# Nanobody mutations at a helix and strand surface of a nucleoside triphosphate pyrophosphatase

The site on this nucleoside triphosphate pyrophosphatase posed a problem of mixed chemistry. Acidic and basic side chains lay among nonpolar ones across helices, loops and a strand, so a binder had to cover greasy surface without leaving buried polar groups unpaired. All structures and outcomes described here came from computation, and none was measured experimentally.

Target sequence: MTQIILASASASRSALLTGAAITHSKIPAHLDEDALKDEYLLRGHSPKSVAVRLAEAKALHVSATNPGLVLGGDQVLQLEKDLISKSHDMDEARVLLKRMSGQTHYLHAGMALAENGHLVWSHVETAEMTVRHLSDEFIDTYLAESGDKILSSVGCYQLENTGVHLFDAIRGDYFTVLGLPLLPLLAQLRNMKVITA

Starting nanobody (VHH) sequence: EVQLVESGGGLVQPGRSLTLSCAASGFVSAYSIMGWYRQAPGKQRELVAAIGDEIIKYADSVKGRFTISRDNAKNSIYLQMNSLRPEDTALYYCALSLTGDLSDDPSSADYWGQGTQVTVSS

The two are predicted to dock like this:
């Protein structure tokens, strides 16, 4: 039986796998992800490319010393030409929400599978997130009611919770927005005979 | 593990064209950087062209004459070499970087092909 290892400390990615009844263990990659991200951006890689390459780097790093099928994942938020980092506090979150108001941003969720120190698959999915006009009053209420937990999500929203109030339209897959595109992942696991087709 | 196999080299007259191909076996990410290096007799290996998902680079000496392209469905890259000159004579290598970029430092590549000879002579 193939052991699946999630190369991430992300509780949300682990929860998505658990909800799909995909047995896995967690071994976080010990990578300086911020340094890699900065390097990729400096060299002109797009936000979409950054998401995939970070997922690949995590999968390769953990796979180099751990037998089994290693899943790496990463998600980035693109607003216009910028890659947006997680907010450190509620003041930063307010600034970001004002900037996203009335705009469309993109969530790029990258995934990679590695085994025995070699990549075997990679994939990226993109969701278009169209934010409605947000009044200052709404933003204040949203932040107060949602609490600090939204700071753990790039974009300062969790679509499965209060984040749904931000949007006029979403074009893309729900699991992509949550940070792990389960449908293409499950298709690949079936192709590899890791799970029953 | 990835293996890279070049083809398309040969002897050609100045001013003519050649297309080099490099096919990869095994999985190669569409977002990895692949490219072509060359090594002329008595010279160091140099980067000729590199291609990633959205990034294409050329050495100044080949810009405007060479075009790199990539077909992810065939797991391959190509180098269209037009207006060939005697100084383009070299052993041409396909290379791949998994998570980094390709540079003039050959250690930037994780995998290398065996090379294909291009000779430009009248």

Residues were numbered sequentially along each chain, not by an antibody scheme. Every mutation was in the binder, and each variant was compared with the template, the best design up to that point.

## S to W at position 103

In the starting design, S103 of CDR3 had no steady contact with the target. With W in its place, the model expected binding to rise. W103 lay against target R43, and binder D101 gained a salt bridge to target R53. An indole offers arginine a broad surface, although the benefit may also have come indirectly through the salt bridge. This variant became the template.

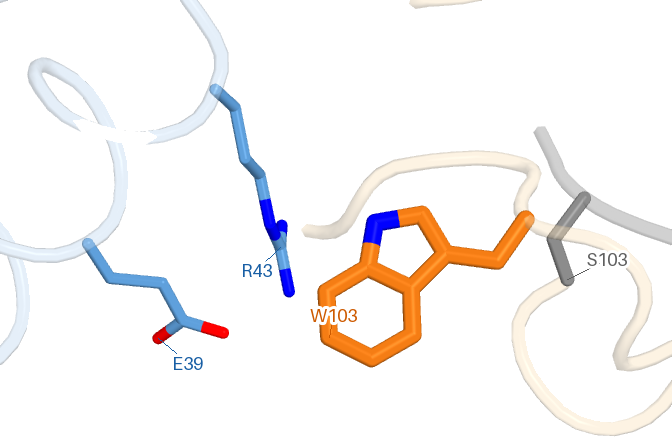
S to W at position 103 near target E39 and R43, with the old side chain gray, the new one orange and target residues blue. Throughout, dashed lines are the polar contacts of just the one model drawn; a bond that most other predictions lack is treated as absent in the text.

## K to T at position 57

K57 of CDR2 made no lasting contact with the target. Predicted affinity improved after its mutation to T. T57 only grazed target R43, but binder I33 gained packing against target H45 and R53, while binder D101 came near the like-charged target E39. Removing a positive charge near R43 may have let the loops settle closer. The mutation was carried forward.

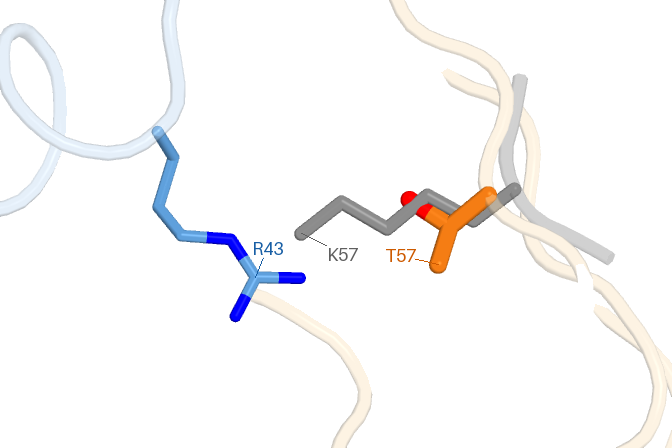
K to T at position 57, with target R43.

## S to R at position 29

S29 of CDR1 formed a hydrogen bond to target E56. With R at this position, modelled binding worsened sharply, and the binder could not be placed reliably. Although arginine can pair with glutamate, it was probably too long for a space suited to a small hydroxyl group. The template kept S29.

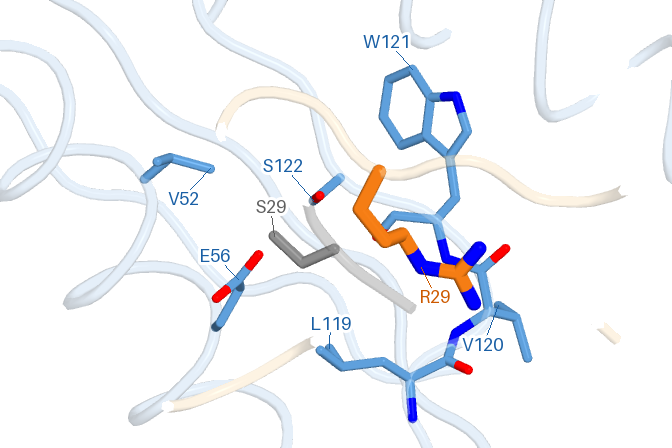
S to R at position 29, with target V52, E56 and L119 to S122.

## F to L at position 27 and S to N at position 29

In CDR1, F27 rested on target L119, V120, W121 and S122, and S29 bonded to target E56. The form carrying L27 and N29 was predicted to grip the target far less tightly. No dependable pose emerged. Lost aromatic surface or altered hydrogen-bond geometry could have been responsible, but the pair did not separate these effects. Neither mutation was kept.

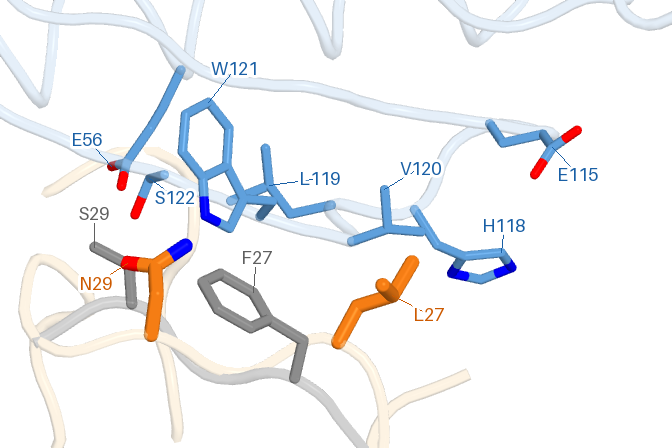
F to L at position 27 and S to N at position 29, overlaid on the template's pose, with target E56 and H118 to S122.

## S to D at position 32 and D to Y at position 101

Binder S32 lightly touched target R53. Binder D101 lay against target R43 and H45, hydrogen-bonded to H45 and sat near target E39. Swapping in D32 and Y101 left a much weaker predicted binder, with no trustworthy pose to explain why. The pair removed an acid from CDR3 and added one to CDR1, and either change might have upset the local charge pairing. The template stood.

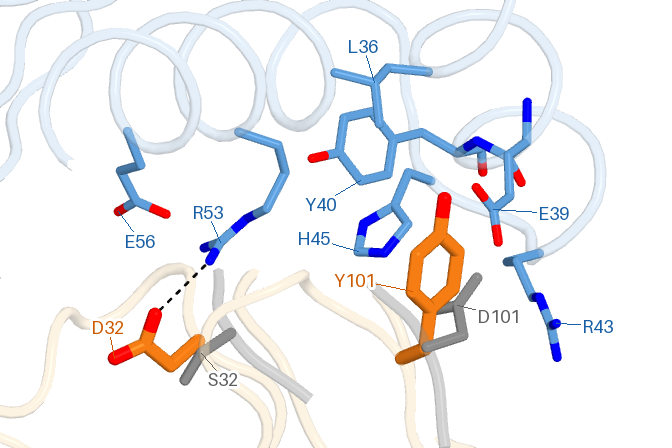
S to D at position 32 and D to Y at position 101, with target E39, R43, H45, R53 and E56.

## F to M at position 27

Binder F27, which covered target L119 to S122, was changed to M. In the prediction, this seemed to hurt binding badly, and the complex had no well-defined arrangement. Methionine is nonpolar but flexible, and probably could not reproduce the flat face that the ring presented to the strand. F27 was retained.

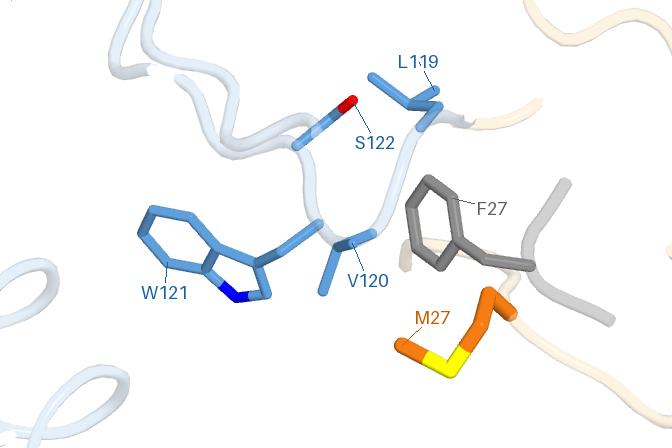
F to M at position 27, with target L119, V120, W121 and S122.

## F to V at position 27

The same ring on the target strand was next replaced by V. The model expected binding to fall steeply and gave no reliable pose. Short, branched valine presumably covered too little of the strand. Together with the methionine variant, this suggested that nonpolar character alone was insufficient here. The template was unchanged.

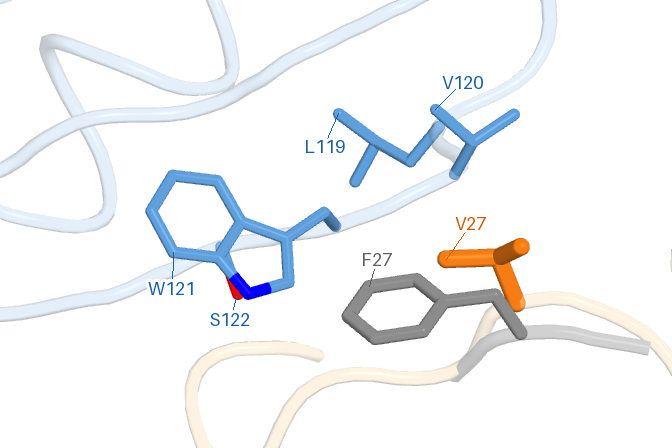
F to V at position 27, overlaid on the template's pose, with target L119 to S122.

## Y to S at position 31 and T to K at position 57

Y31 of CDR1 contacted target S49, V52 and V124 and shared a backbone hydrogen bond with target R53, while binder T57 brushed target R43. Computed affinity was greatly reduced with S31 and the original K57. S31 still touched S49 and V52 and bonded to R53, but missed V124, and K57 found no steady partner.

The pose shifted, bringing binder A30 onto target S122 and binder D53 onto target K48. Binder I33 lost target H45 and R53, and binder I55 lost target G44. Either mutation could have contributed to this loss of packing, and neither was adopted.

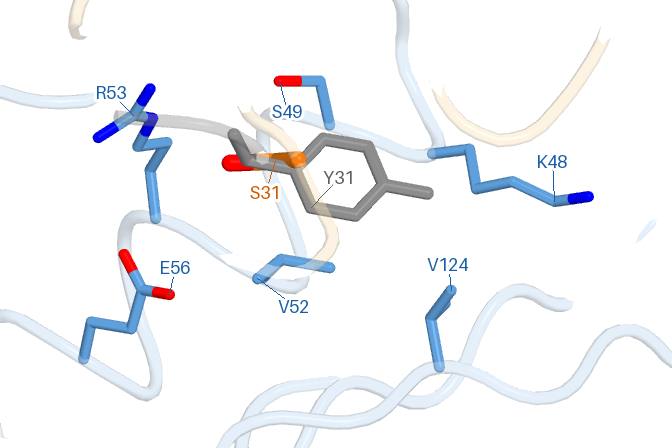
Y to S at position 31, with target K48, S49, V52, R53, E56 and V124.

## T to Q at position 99 and D to M at position 101

T99 of CDR3 made backbone hydrogen bonds with target Y40 and R53 and sat against target A57. Binder D101 engaged target R43 and H45, close to E39. Predicted binding with Q99 and M101 worsened greatly, and no pose could be assigned with confidence. Extra length at 99, loss of the acid at 101, or both may have unseated the loop. The pair was dropped.

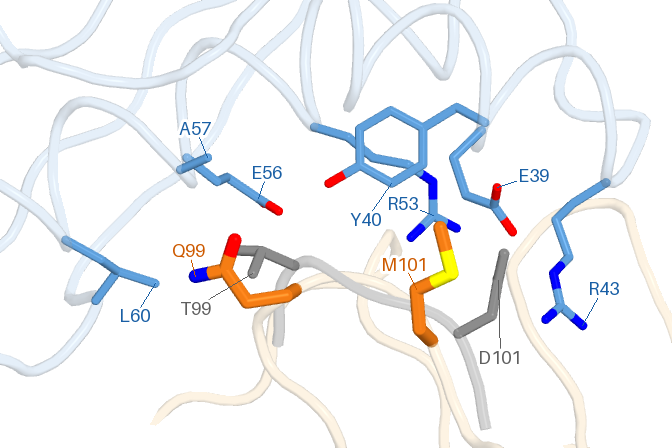
T to Q at position 99 and D to M at position 101, with target Y40, R43, R53 and A57.

## T to E at position 99

Binder T99, held between target Y40, R53 and A57, was mutated to E. This form was expected to grip the target less tightly. E99 only skimmed those residues and target L60, without the backbone hydrogen bonds, and binder I33 lost target H45. The longer, charged side chain probably kept the backbone from seating. The template kept T99.

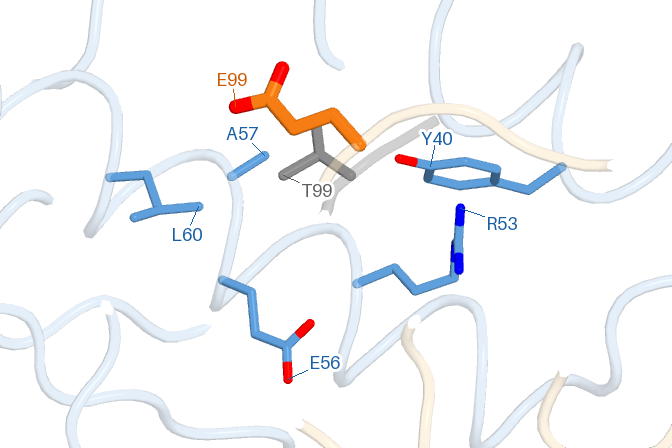
T to E at position 99, with target Y40, R53, E56, A57 and L60.

## Y to S at position 31

Binder Y31, which touched target S49, V52, R53 and V124, was now changed alone. Swapping in S left a weaker binder in the model. S31 contacted S49 and V52 and bonded to R53, but V124 was lost and the pose differed, suggesting that the ring helped to orient the binder. The penalty was smaller than when K57 accompanied it, consistent with a separate benefit from T57. Y31 stayed.

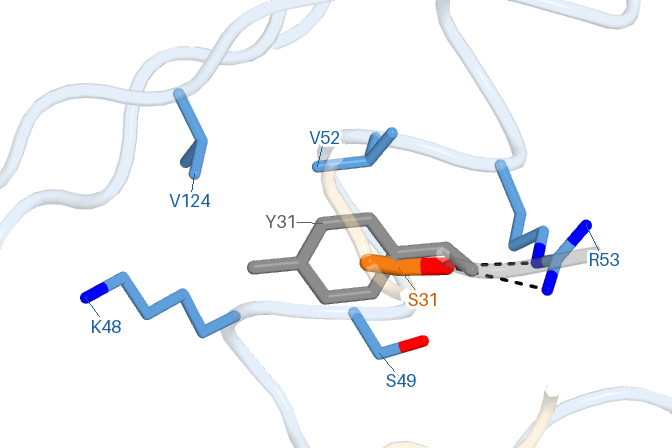
Y to S at position 31, with target K48, S49, V52, R53 and V124.

## T to R at position 99

Binder T99, with its backbone bonds to target Y40 and R53 and its contact with A57, was replaced by R. The calculation indicated severe harm to binding and yielded no credible pose. Since both an acid and a base fared poorly, size was a likely shared cause, perhaps compounded here by repulsion from target R53. The mutation was discarded.

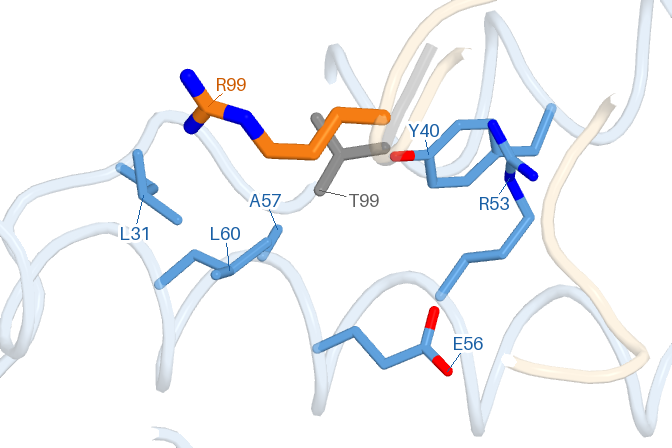
T to R at position 99, with target Y40, R53, E56, A57 and L60.

## S to Q at position 32 and L to Q at position 98

S32 of CDR1 made marginal contact with target R53, and L98 of CDR3 leaned on target L60. With Q at both positions, the model expected binding to rise substantially. Q32 reached target L119, and Q98 preserved the contact with L60. Binder F27, Y31 and I33 lost their contacts with target S122, V124 and H45, respectively.

Glutamine can pack through its methylene groups while leaving its amide in water, which may have suited these leucines. The contacts did not explain the size of the gain, however, and neither mutation could be credited alone. The double variant became the template.

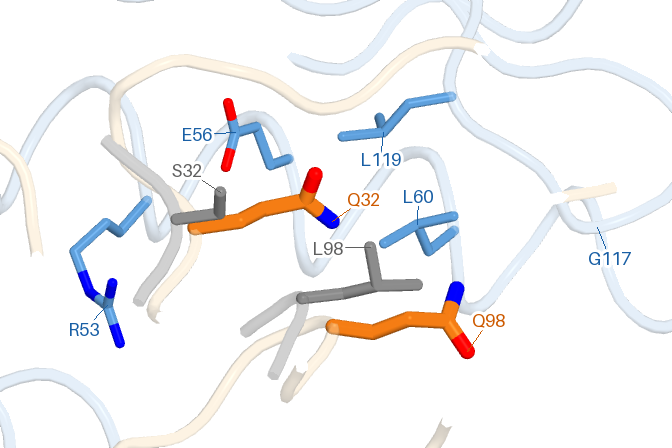
S to Q at position 32 and L to Q at position 98, with target R53, E56, L60, G117 and L119.

## W to S at position 103

In the new template, binder W103 lay on target R43 and hydrogen-bonded to target E39. Predicted affinity was essentially unchanged after reversion to S, although S103 made no steady contact. The indole's direct contacts apparently mattered little in this background, perhaps because the rest of the interface now held CDR3 in place. The template retained W103.

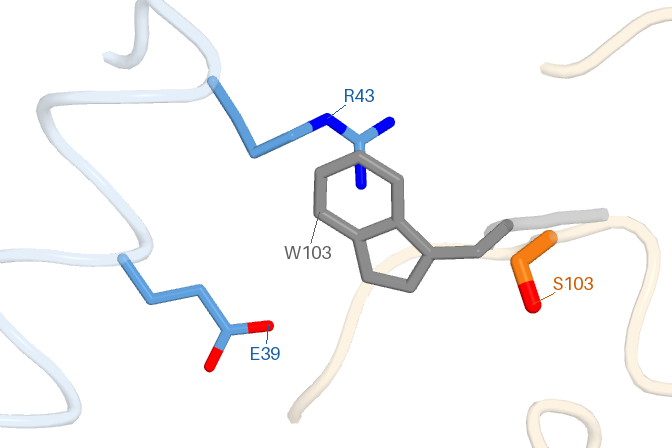
W to S at position 103, with target E39 and R43.

## T to L at position 99

Binder T99 still bonded through the backbone to target Y40 and R53 and touched A57. With L there, computed binding worsened. L99 kept these contacts and added target L60, and binder S29 gained a hydrogen bond to target S122. The contacts therefore did not account for the decline, though it fitted a preference for a compact residue at 99. The mutation was not kept.

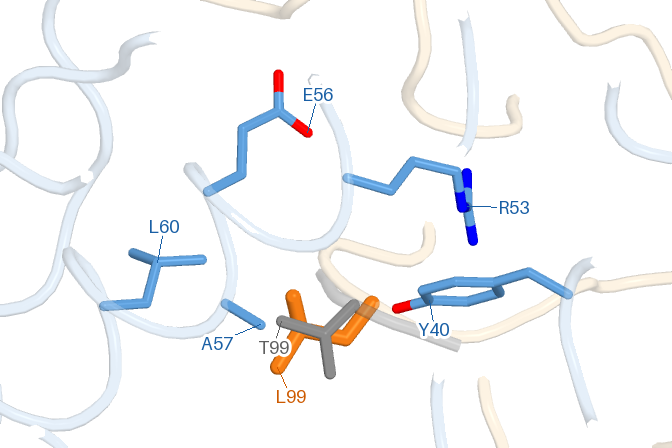
T to L at position 99, with target Y40, R53, E56, A57 and L60.

## D to Y at position 101

In this template, binder D101 touched target R43, hydrogen-bonded to H45 and formed a salt bridge with R53. The Y101 form was predicted to hold the target less tightly. The ring spread over target E39, Y40, R43 and H45 and kept the H45 bond, while binder F27 and Y31 gained packing on target S122 and R53, respectively. Target R53 lost both the salt bridge and its contact with binder I33, which probably outweighed the added surface. D101 remained.

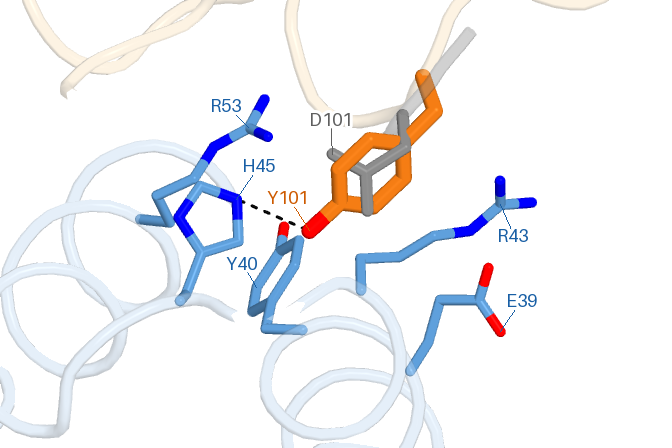
D to Y at position 101, with target E39, Y40, R43, H45 and R53.

## D to W at position 101

Binder D101, the partner of target R43, H45 and R53, was next changed to W. The swap left a weaker predicted binder. W101 covered the same residues as tyrosine and bonded to target E39. Binder D104 gained a salt bridge to target R43, and binder F27 regained target S122. However, the bridge to target R53 disappeared, binder I33 left R53, and binder T99 lost its bond to target Y40. Aromatic bulk again seemed a poor substitute for a well-placed charge, and the template stood.

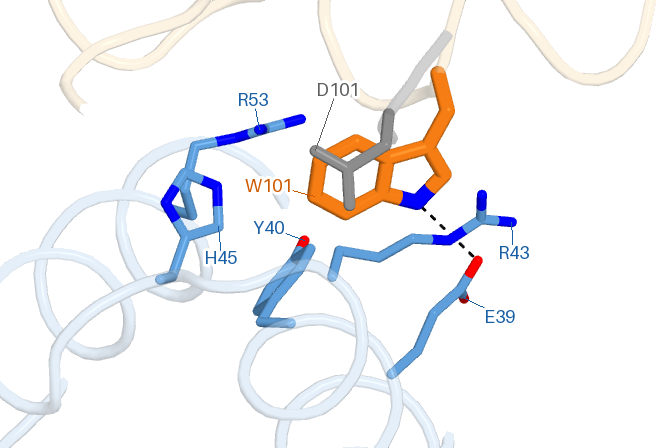
D to W at position 101, with target E39, Y40, R43, H45 and R53.

## Y to N at position 31 and D to N at position 53

Binder Y31 rested on target S49 and V52 and made a backbone bond with target R53, while D53 of CDR2 hydrogen-bonded to target S49. Placing N at both positions appeared to damage modelled binding heavily, and the pose was left uncertain. Loss of the ring was a plausible contributor, given the serine result at 31, but the effect at 53 was not isolated. Neither mutation was kept.

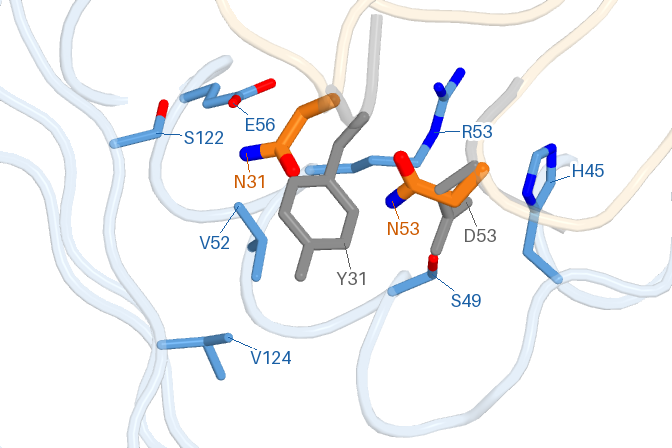
Y to N at position 31 and D to N at position 53, overlaid on the template's pose, with target S49, V52, R53 and V124.

## The final design and the preferences of the site

The best design combined S to Q at position 32, K to T at position 57, L to Q at position 98 and S to W at position 103. Its predicted binding was far better than that of the start, and its interface was modelled with confidence.

Final sequence: EVQLVESGGGLVQPGRSLTLSCAASGFVSAYQIMGWYRQAPGKQRELVAAIGDEIITYADSVKGRFTISRDNAKNSIYLQMNSLRPEDTALYYCALSQTGDLWDDPSSADYWGQGTQVTVSS

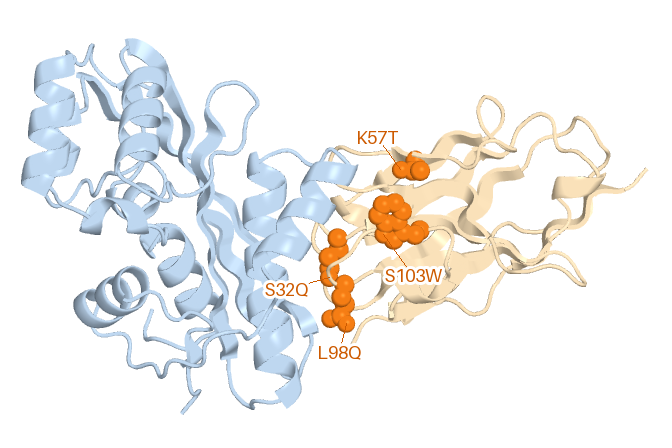
The final complex, with the target pale blue, the binder pale orange and side chains that differ from the start as orange spheres.

In CDR1, the predictions favored aromatic F27 on target L119 to W121, small polar S29 at target E56, and aromatic Y31 over target S49 and V52. In CDR3, they favored compact T99, whose backbone joined that of G100 in bonding to target R53, and acidic D101 paired with the same arginine. Glutamines at 32 and 98 were favored as a pair, against target L119 and L60. Neutral T57, which hydrogen-bonded to target R43 in the final model, was preferred to lysine, whereas W103 helped early and was later dispensable.

The predictions argued against replacing the rings at 27 and 31, enlarging the side chains at 29 or 99, and trading the acid at 101 for an aromatic group. At 99 and 101, touching more of the target did not bring better predicted binding.